# A nanobody against a BrnT family toxin

The starting design is a 116-residue nanobody that rests all three of its CDR loops against a BrnT family toxin from Alphaproteobacteria. All structures and outcomes described here are computed predictions, untested by experiment.

Target sequence: MSDFDPAKDAINCAKHGISLARWVDIDMQVTLKDKRRDYGEDRYRAYGYIDGLPYCLVFADRNGKVRPISLRRAHMKEIRRHVT

Starting binder: QLQLVESGGGLVQAGGSMRLSCAASGQVFIMSFGWHRQAPGKQRELVAKIGIRLPSYDDSVKGRFTISRDNTKNTVYLQMNSLKVEDTAVYYCAARAILNNGRLYWGQGTQVTVSS

Computed backbone of the complex, before any changes:
């Protein structure tokens, strides 16, 4: 289930106060393709809730295989901006 | 294009068990799966939903039904135990894929009939 680099998890914890492993608990509301850079892979931002609080997950997807990249707290207005 | 193929419905005696399956075609990430049901003369209702890992259930089925998913097969299951005549309905698989901003996709439905 948690198939990601322990170093990236440590960075996510230090920077955002939550383990990247919590990505499996997100109730995704909306997903946007991230085209801001050429990452060499498809990247997405998902906004959703963990324990009723808003979060933003960045992840890569290759043919249905998802790799979490970062998980941070979001403001409610970020979710509302993308959900009508 | 995402297609959902359901299987496992049929006739079962009250108190019995049945397992429904629904496979999503293609190599696309499924954000969430759901099972809905519609009895004759009633509105379609959500029975169970599963995100990446966490399930949720309608109160009428808690403790009796279990939803699960197998991401290697892109398949969702509904294990139905202690079935009641009131569980008789057409059961529909639903999925939200990463495509089309999380649009909901539906299966064709499978009949579950619980006899007393």
């Amino acid at each position: 289930m948690s198939d990601f680099d322990p170093a990236k998890d440590a960075i996510n914890c230090a920077k955002h106060g939550i383990s990247l492993a919590r990505w499996v608990d997100i109730d995704m509301q909306v997903t946007l393709k991230d085209k801001r850079r050429d990452y060499g892979e498809d990247r997405y931002r998902a906004y959703g809730y963990i324990d009723g609080l808003p979060y933003c997950l960045v992840f890569a997807d290759r043919n249905g295989k998802v790799r979490p990249i970062s998980l941070r707290r979001a403001h409610m207005k970020e979710i509302r901006r993308h959900v009508t | 294009q995402l297609q959902l193929v359901e299987s496992g419905g049929g006739l079962v005696q009250a108190g019995g068990s049945m397992r429904l399956s629904c496979a999503a075609s293609g190599q696309v990430f499924i954000m969430s799966f759901g099972w809905h049901r519609q009895a004759p003369g009633k509105q379609r209702e959500l029975v169970a939903k599963i995100g990446i890992r966490l399930p949720s259930y309608d109160d009428s089925v808690k403790g009796r039904f279990t939803i699960s998913r197998d991401n290697t097969k892109n398949t969702v299951y509904l294990q139905m135990n202690s079935l009641k005549v009131e569980d008789t309905a057409v059961y529909y698989c639903a999925a939200r894929a990463i495509l089309n901003n999380g649009r909901l996709y539906w299966g064709q439905g499978t009949q579950v009939t619980v006899s007393s």

Residues are numbered sequentially along each chain, not by an antibody scheme. In the binder's CDR1, Q27 meets the target's loop residues N63 and G64, F29 lies against target G64 and V66, and M31 touches target strand residues M28 and T31. In CDR2, I52, R53 and L54 cover the target's helical stretch from W23 to D25. Salt bridges join binder R53 to target D25 and binder K49 to target D27. From CDR3, I98 reaches target T31, Y44 and F59.

## Round 1: Position 31

With M to W at position 31, the binder is predicted to bind more tightly. Methionine touches target M28 and T31. Tryptophan keeps M28, hydrogen-bonds to T31 and reaches the target's nonpolar W23, L57 and F59, while binder R96 gains a hydrogen bond to the target M28 backbone. Either the ring's contacts or the adjustment around it could explain the gain. The mutation is carried forward.

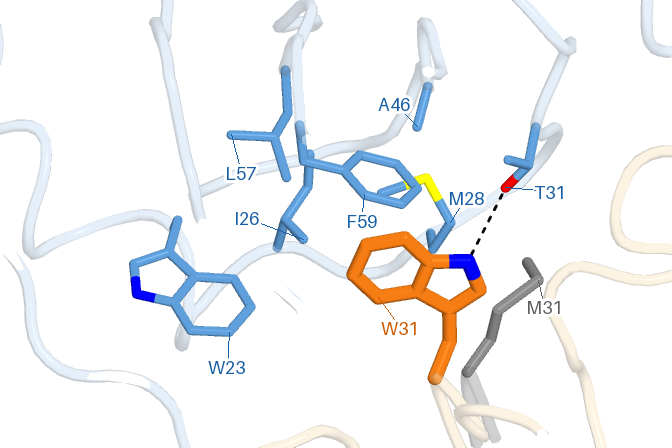
M to W at position 31, with the old side chain gray, the new one orange, and target residues including W23, M28, T31 and F59 blue. Each close-up shows one of several predicted models, with close polar atoms joined by dashes; some don't hold up in repeat predictions, and the text doesn't count them.

## Round 2: Position 101

N to D at position 101 leaves computed binding about level. In CDR3, asparagine shares a backbone hydrogen bond with target T31 and leans on L32, whereas aspartate only grazes target V30 and T31. The lost contacts appear to be worth little. N101 stays.

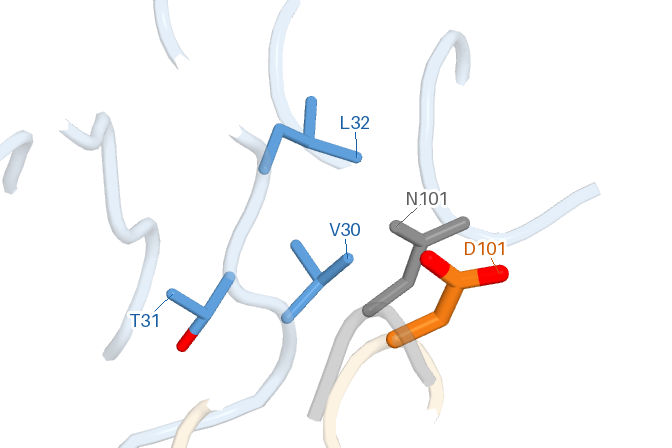
N to D at position 101, beside target V30, T31 and L32.

## Round 3: Position 53

Computed binding goes down with R to S at position 53. Arginine lies against target V24 and pairs with the acidic D25, while the short serine merely brushes V24. Losing the link to D25 is a likely cause, and R53 is retained.

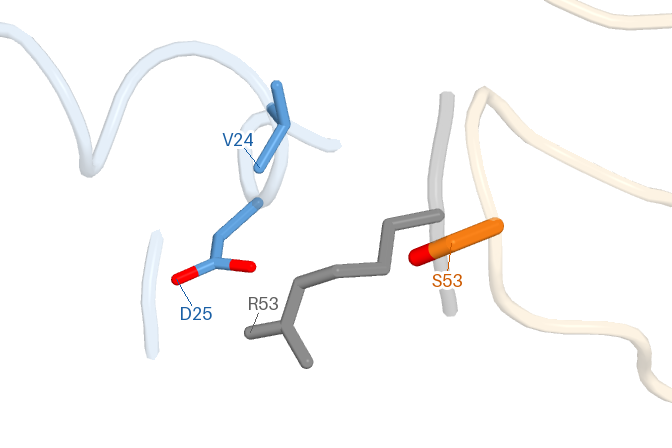
R to S at position 53, with target V24 and D25.

## Round 4: Position 52

After I to W at position 52, the design is predicted to bind more weakly. Both side chains meet target W23 and V24, so the contacts alone do not explain the drop. The larger ring may fit the helix surface less comfortably. I52 stays.

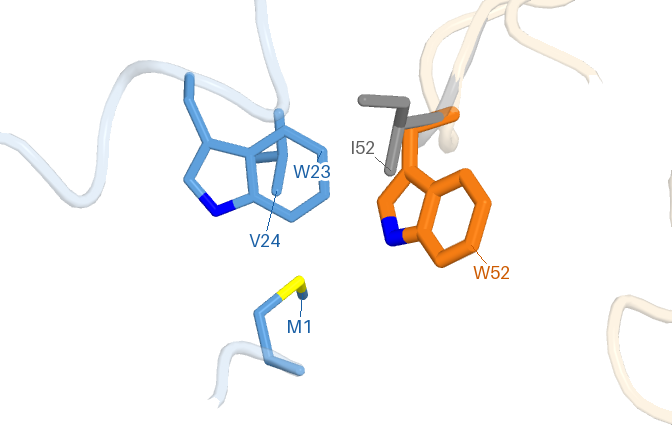
I to W at position 52, near target M1, W23 and V24.

## Round 5: Position 29

F to D at position 29 sends computed binding down. In the best design so far, phenylalanine touches target W23, G64 and V66. Aspartate adds a hydrogen bond to the V66 backbone, but loses W23 and brings its negative charge close to target D61. Repulsion and reduced nonpolar contact probably both matter, and binder W31 and R96 also lose hydrogen bonds to the target. The mutation is dropped.

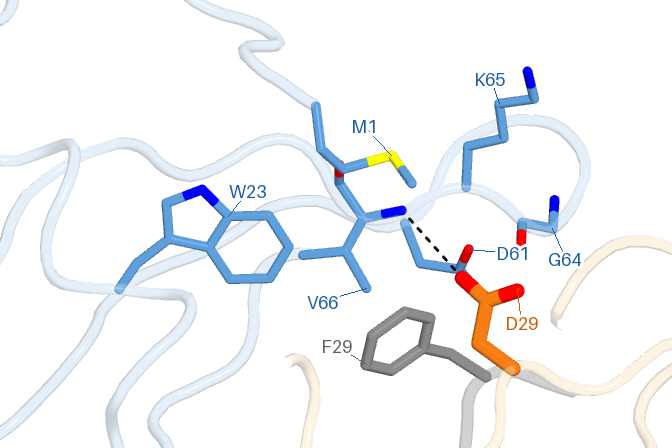
F to D at position 29, among target residues including W23, D61, G64 and V66.

## Round 6: Position 102

G to S at position 102 makes little difference to predicted binding. Glycine skims target Q29 and T31, and serine finds no lasting partner, suggesting a peripheral position. Binder Q27 and N101 pick up contacts without evident benefit. G102 remains.

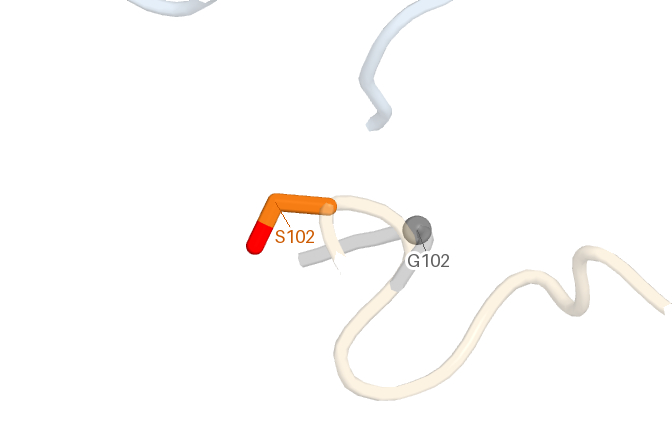
G to S at position 102, with the old binder overlaid on the new pose and no target residue near enough to draw.

## Round 7: Position 101

With N to Y at position 101, computed binding holds steady. Tyrosine repeats asparagine's contact with target L32 and its hydrogen bond with target T31, which runs between backbones and so needs no particular side chain. N101 is kept.

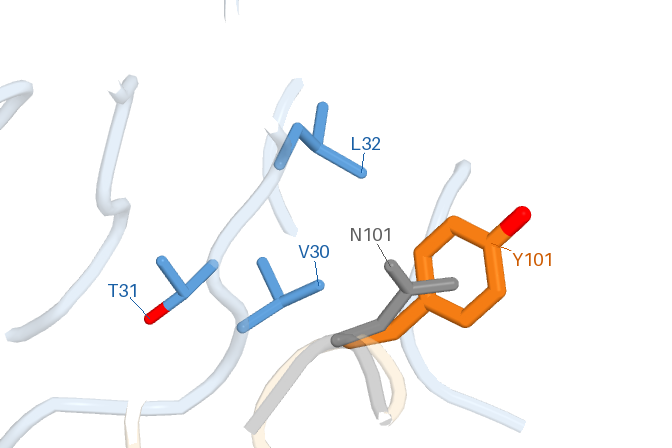
N to Y at position 101, beside target V30, T31 and L32.

## Round 8: Position 53

The variant with R to H at position 53 is predicted to bind about as tightly as the best design so far. Histidine still touches target V24, and a hydrogen bond replaces the salt bridge to target D25. A polar link to that carboxylate seems sufficient. R53 stays.

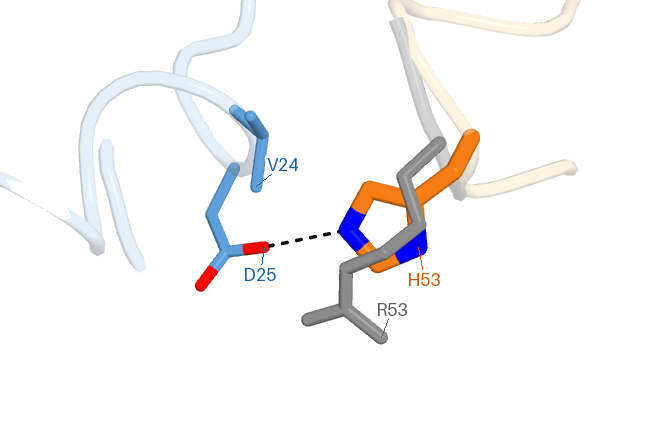
R to H at position 53, with target V24 and D25.

## Round 9: Position 52

Computed binding is essentially unchanged by I to L at position 52. Leucine, an aliphatic residue of the same size, covers the same target W23 and V24. Binder L54 slips off target D25 at no clear cost. I52 is retained.

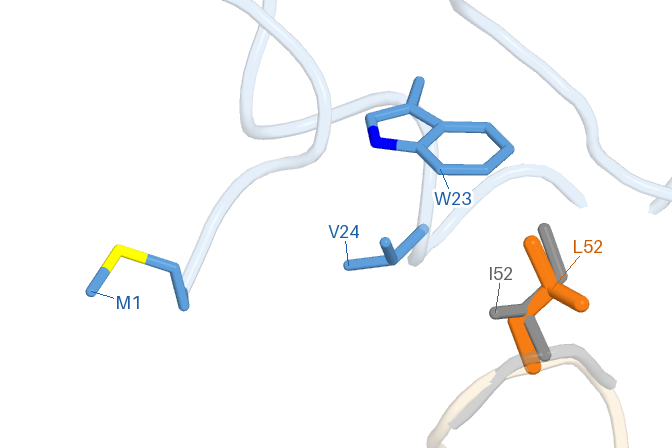
I to L at position 52, near target M1, W23 and V24.

## Round 10: Position 49

K to R at position 49 leaves predicted binding much as it is. Either positive side chain forms the salt bridge with target D27, so the two appear interchangeable. K49 remains.

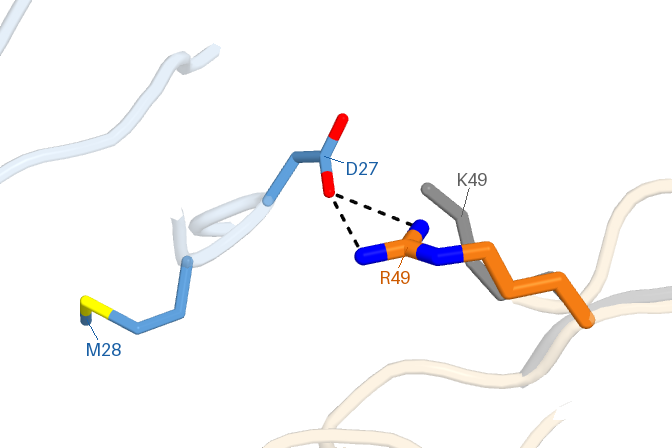
K to R at position 49, with target D27 and M28.

## Round 11: Position 31

With W to A at position 31, computed binding goes up. Alanine gives up the ring's contacts with target W23, T31, L57 and F59 and only just reaches M28. Binder R96 and I98 lose contacts too. However, backbone hydrogen bonds form between binder Q27 and target G64, and between binder R53 and target V24.

The small residue may let CDR1 and CDR2 settle more favorably. Since both tryptophan and alanine improve on methionine, size alone cannot explain this position. A31 is carried forward.

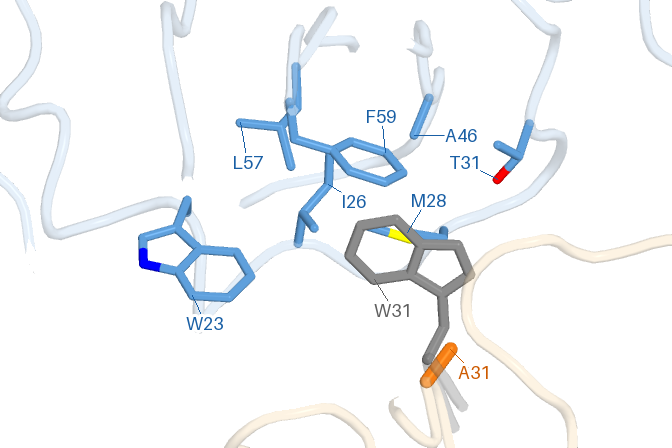
W to A at position 31, facing target residues including W23, M28, L57 and F59.

## Round 12: Position 28

V to T at position 28 gives a design predicted to bind far more weakly. Both residues make only glancing contact around target N63 and G64. The neighbors change more: binder Q27 loses target N63 and its backbone bond to G64, and binder F29 also leaves G64. Replacing a methyl with a hydroxyl may disturb the shape of CDR1. V28 stays.

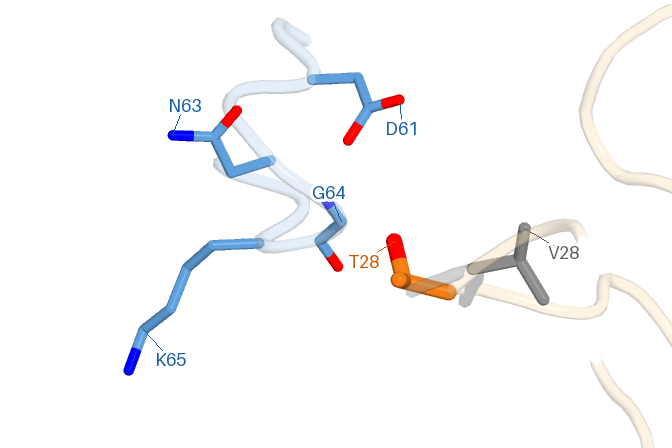
V to T at position 28, near target D61, N63, G64 and K65.

## Round 13: Position 53

On mutating R to K at position 53, computed binding goes down sharply. Lysine still touches target V24 but loses the backbone bond to it and the salt bridge with target D25. Binder Q27 also loses its bond to target G64. Taken with serine and histidine, this suggests that actually engaging D25 matters more than carrying a positive charge. R53 is kept.

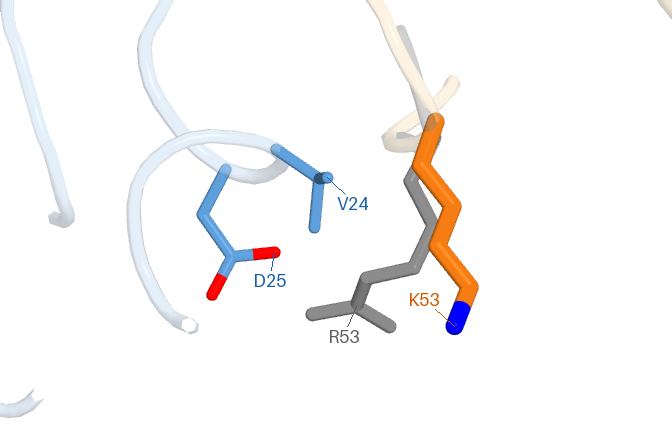
R to K at position 53, with target V24 and D25.

## Round 14: Position 101

The design with N to L at position 101 is predicted to bind more tightly. In the best design so far, asparagine no longer has a stable target contact, whereas leucine lies along target M28, Q29 and V30. Covering this strand with a nonpolar side chain probably supplies the gain, even though binder K49 loses its salt bridge to target D27. L101 is carried forward.

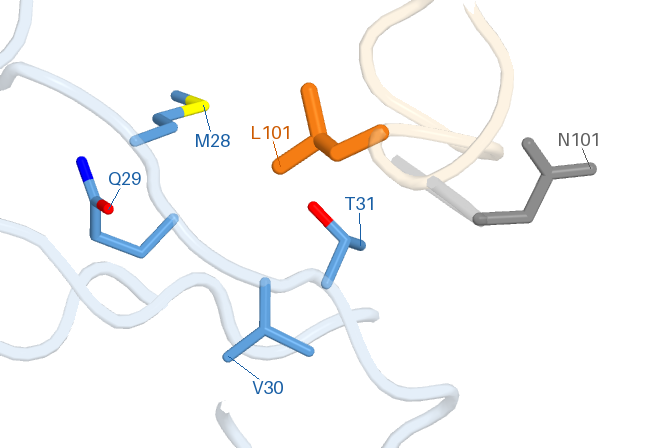
N to L at position 101, with the old binder overlaid on the new pose, beside target M28 through T31.

## Round 15: Position 29

Computed binding goes down after F to L at position 29. Leucine keeps target G64 and V66 and adds D61 and K65, but like aspartate it misses target W23. Binder Q27 also loses its hold on the target loop. The aromatic ring seems to span helix and loop in a way that leucine cannot. F29 stays.

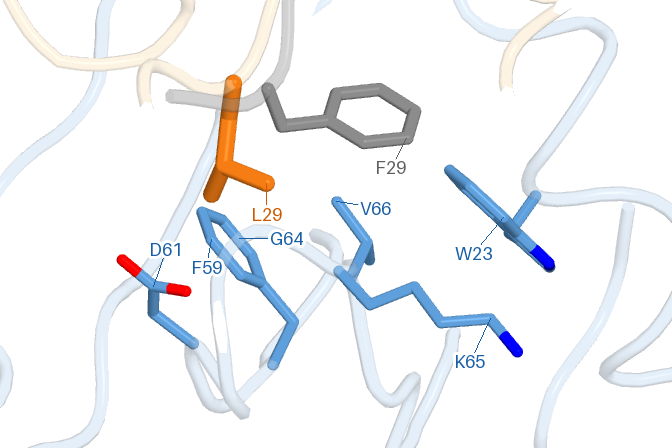
F to L at position 29, among target residues including W23, D61, G64 and V66.

## Round 16: Position 54

With L to F at position 54, the binder is predicted to bind more weakly. Both residues rest against target D25, and the contacts offer no explanation for the difference. L54 is retained.

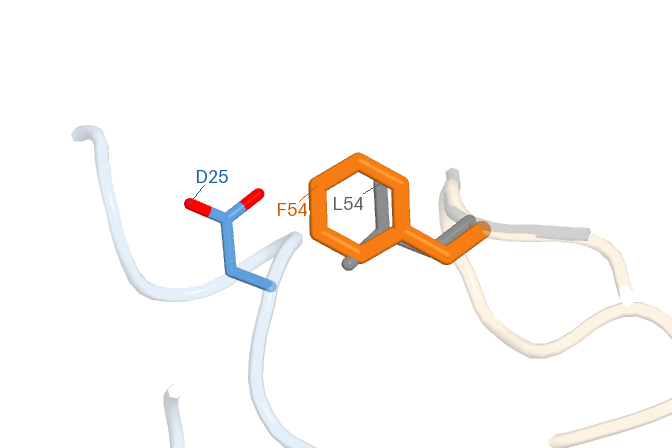
L to F at position 54, next to target D25.

## Round 17: Position 101

L to P at position 101 leaves computed binding about the same. Proline covers target M28, Q29 and V30 as leucine does and adds T31, while binder K49 regains its salt bridge with target D27. Either nonpolar residue apparently suits this strand. L101 stays.

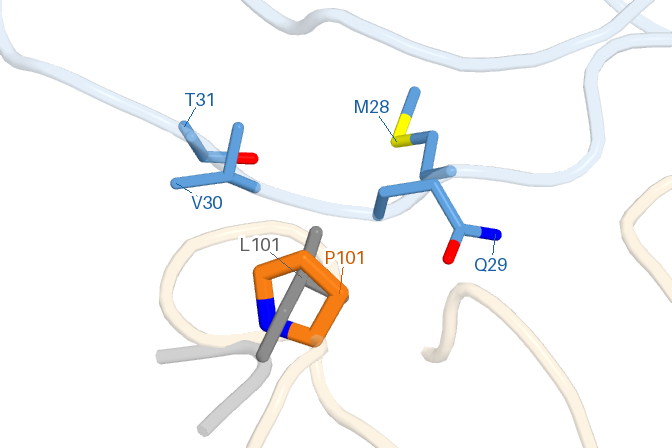
L to P at position 101, along target M28 through T31.

## The final design

The best design overall comes from round 14. It differs from the start by M to A at position 31 and N to L at position 101. It is predicted to bind far more tightly than the start, with a confidently modelled interface.

Final binder: QLQLVESGGGLVQAGGSMRLSCAASGQVFIASFGWHRQAPGKQRELVAKIGIRLPSYDDSVKGRFTISRDNTKNTVYLQMNSLKVEDTAVYYCAARAILNLGRLYWGQGTQVTVSS

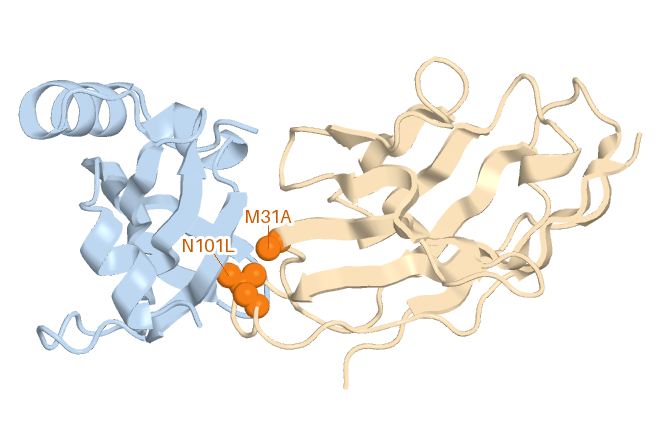
The final complex, with the target pale blue, the binder pale orange, and side chains that differ from the start as orange spheres.

## What this target wants

In CDR1, the predictions favor an aromatic F29 spanning target W23, G64 and V66, with valine at binder position 28 and the Q27 backbone bonded to target G64. Alanine does best of the residues tried at binder position 31, despite making little contact.

In CDR2, they favor a medium aliphatic residue at 52 against target W23 and V24, leucine at 54, and a side chain at 53 that bonds to target D25, as arginine and histidine do. The salt bridge from binder K49 appears dispensable.

In CDR3, they favor leucine or proline at 101 along target M28 to V30. Binder I98 and L99, never varied here, cover the patch around target F59.

The changes to avoid, by these predictions, are threonine at binder position 28, aspartate or leucine at 29, serine or lysine at 53, and bulky aromatic rings at 52 or 54.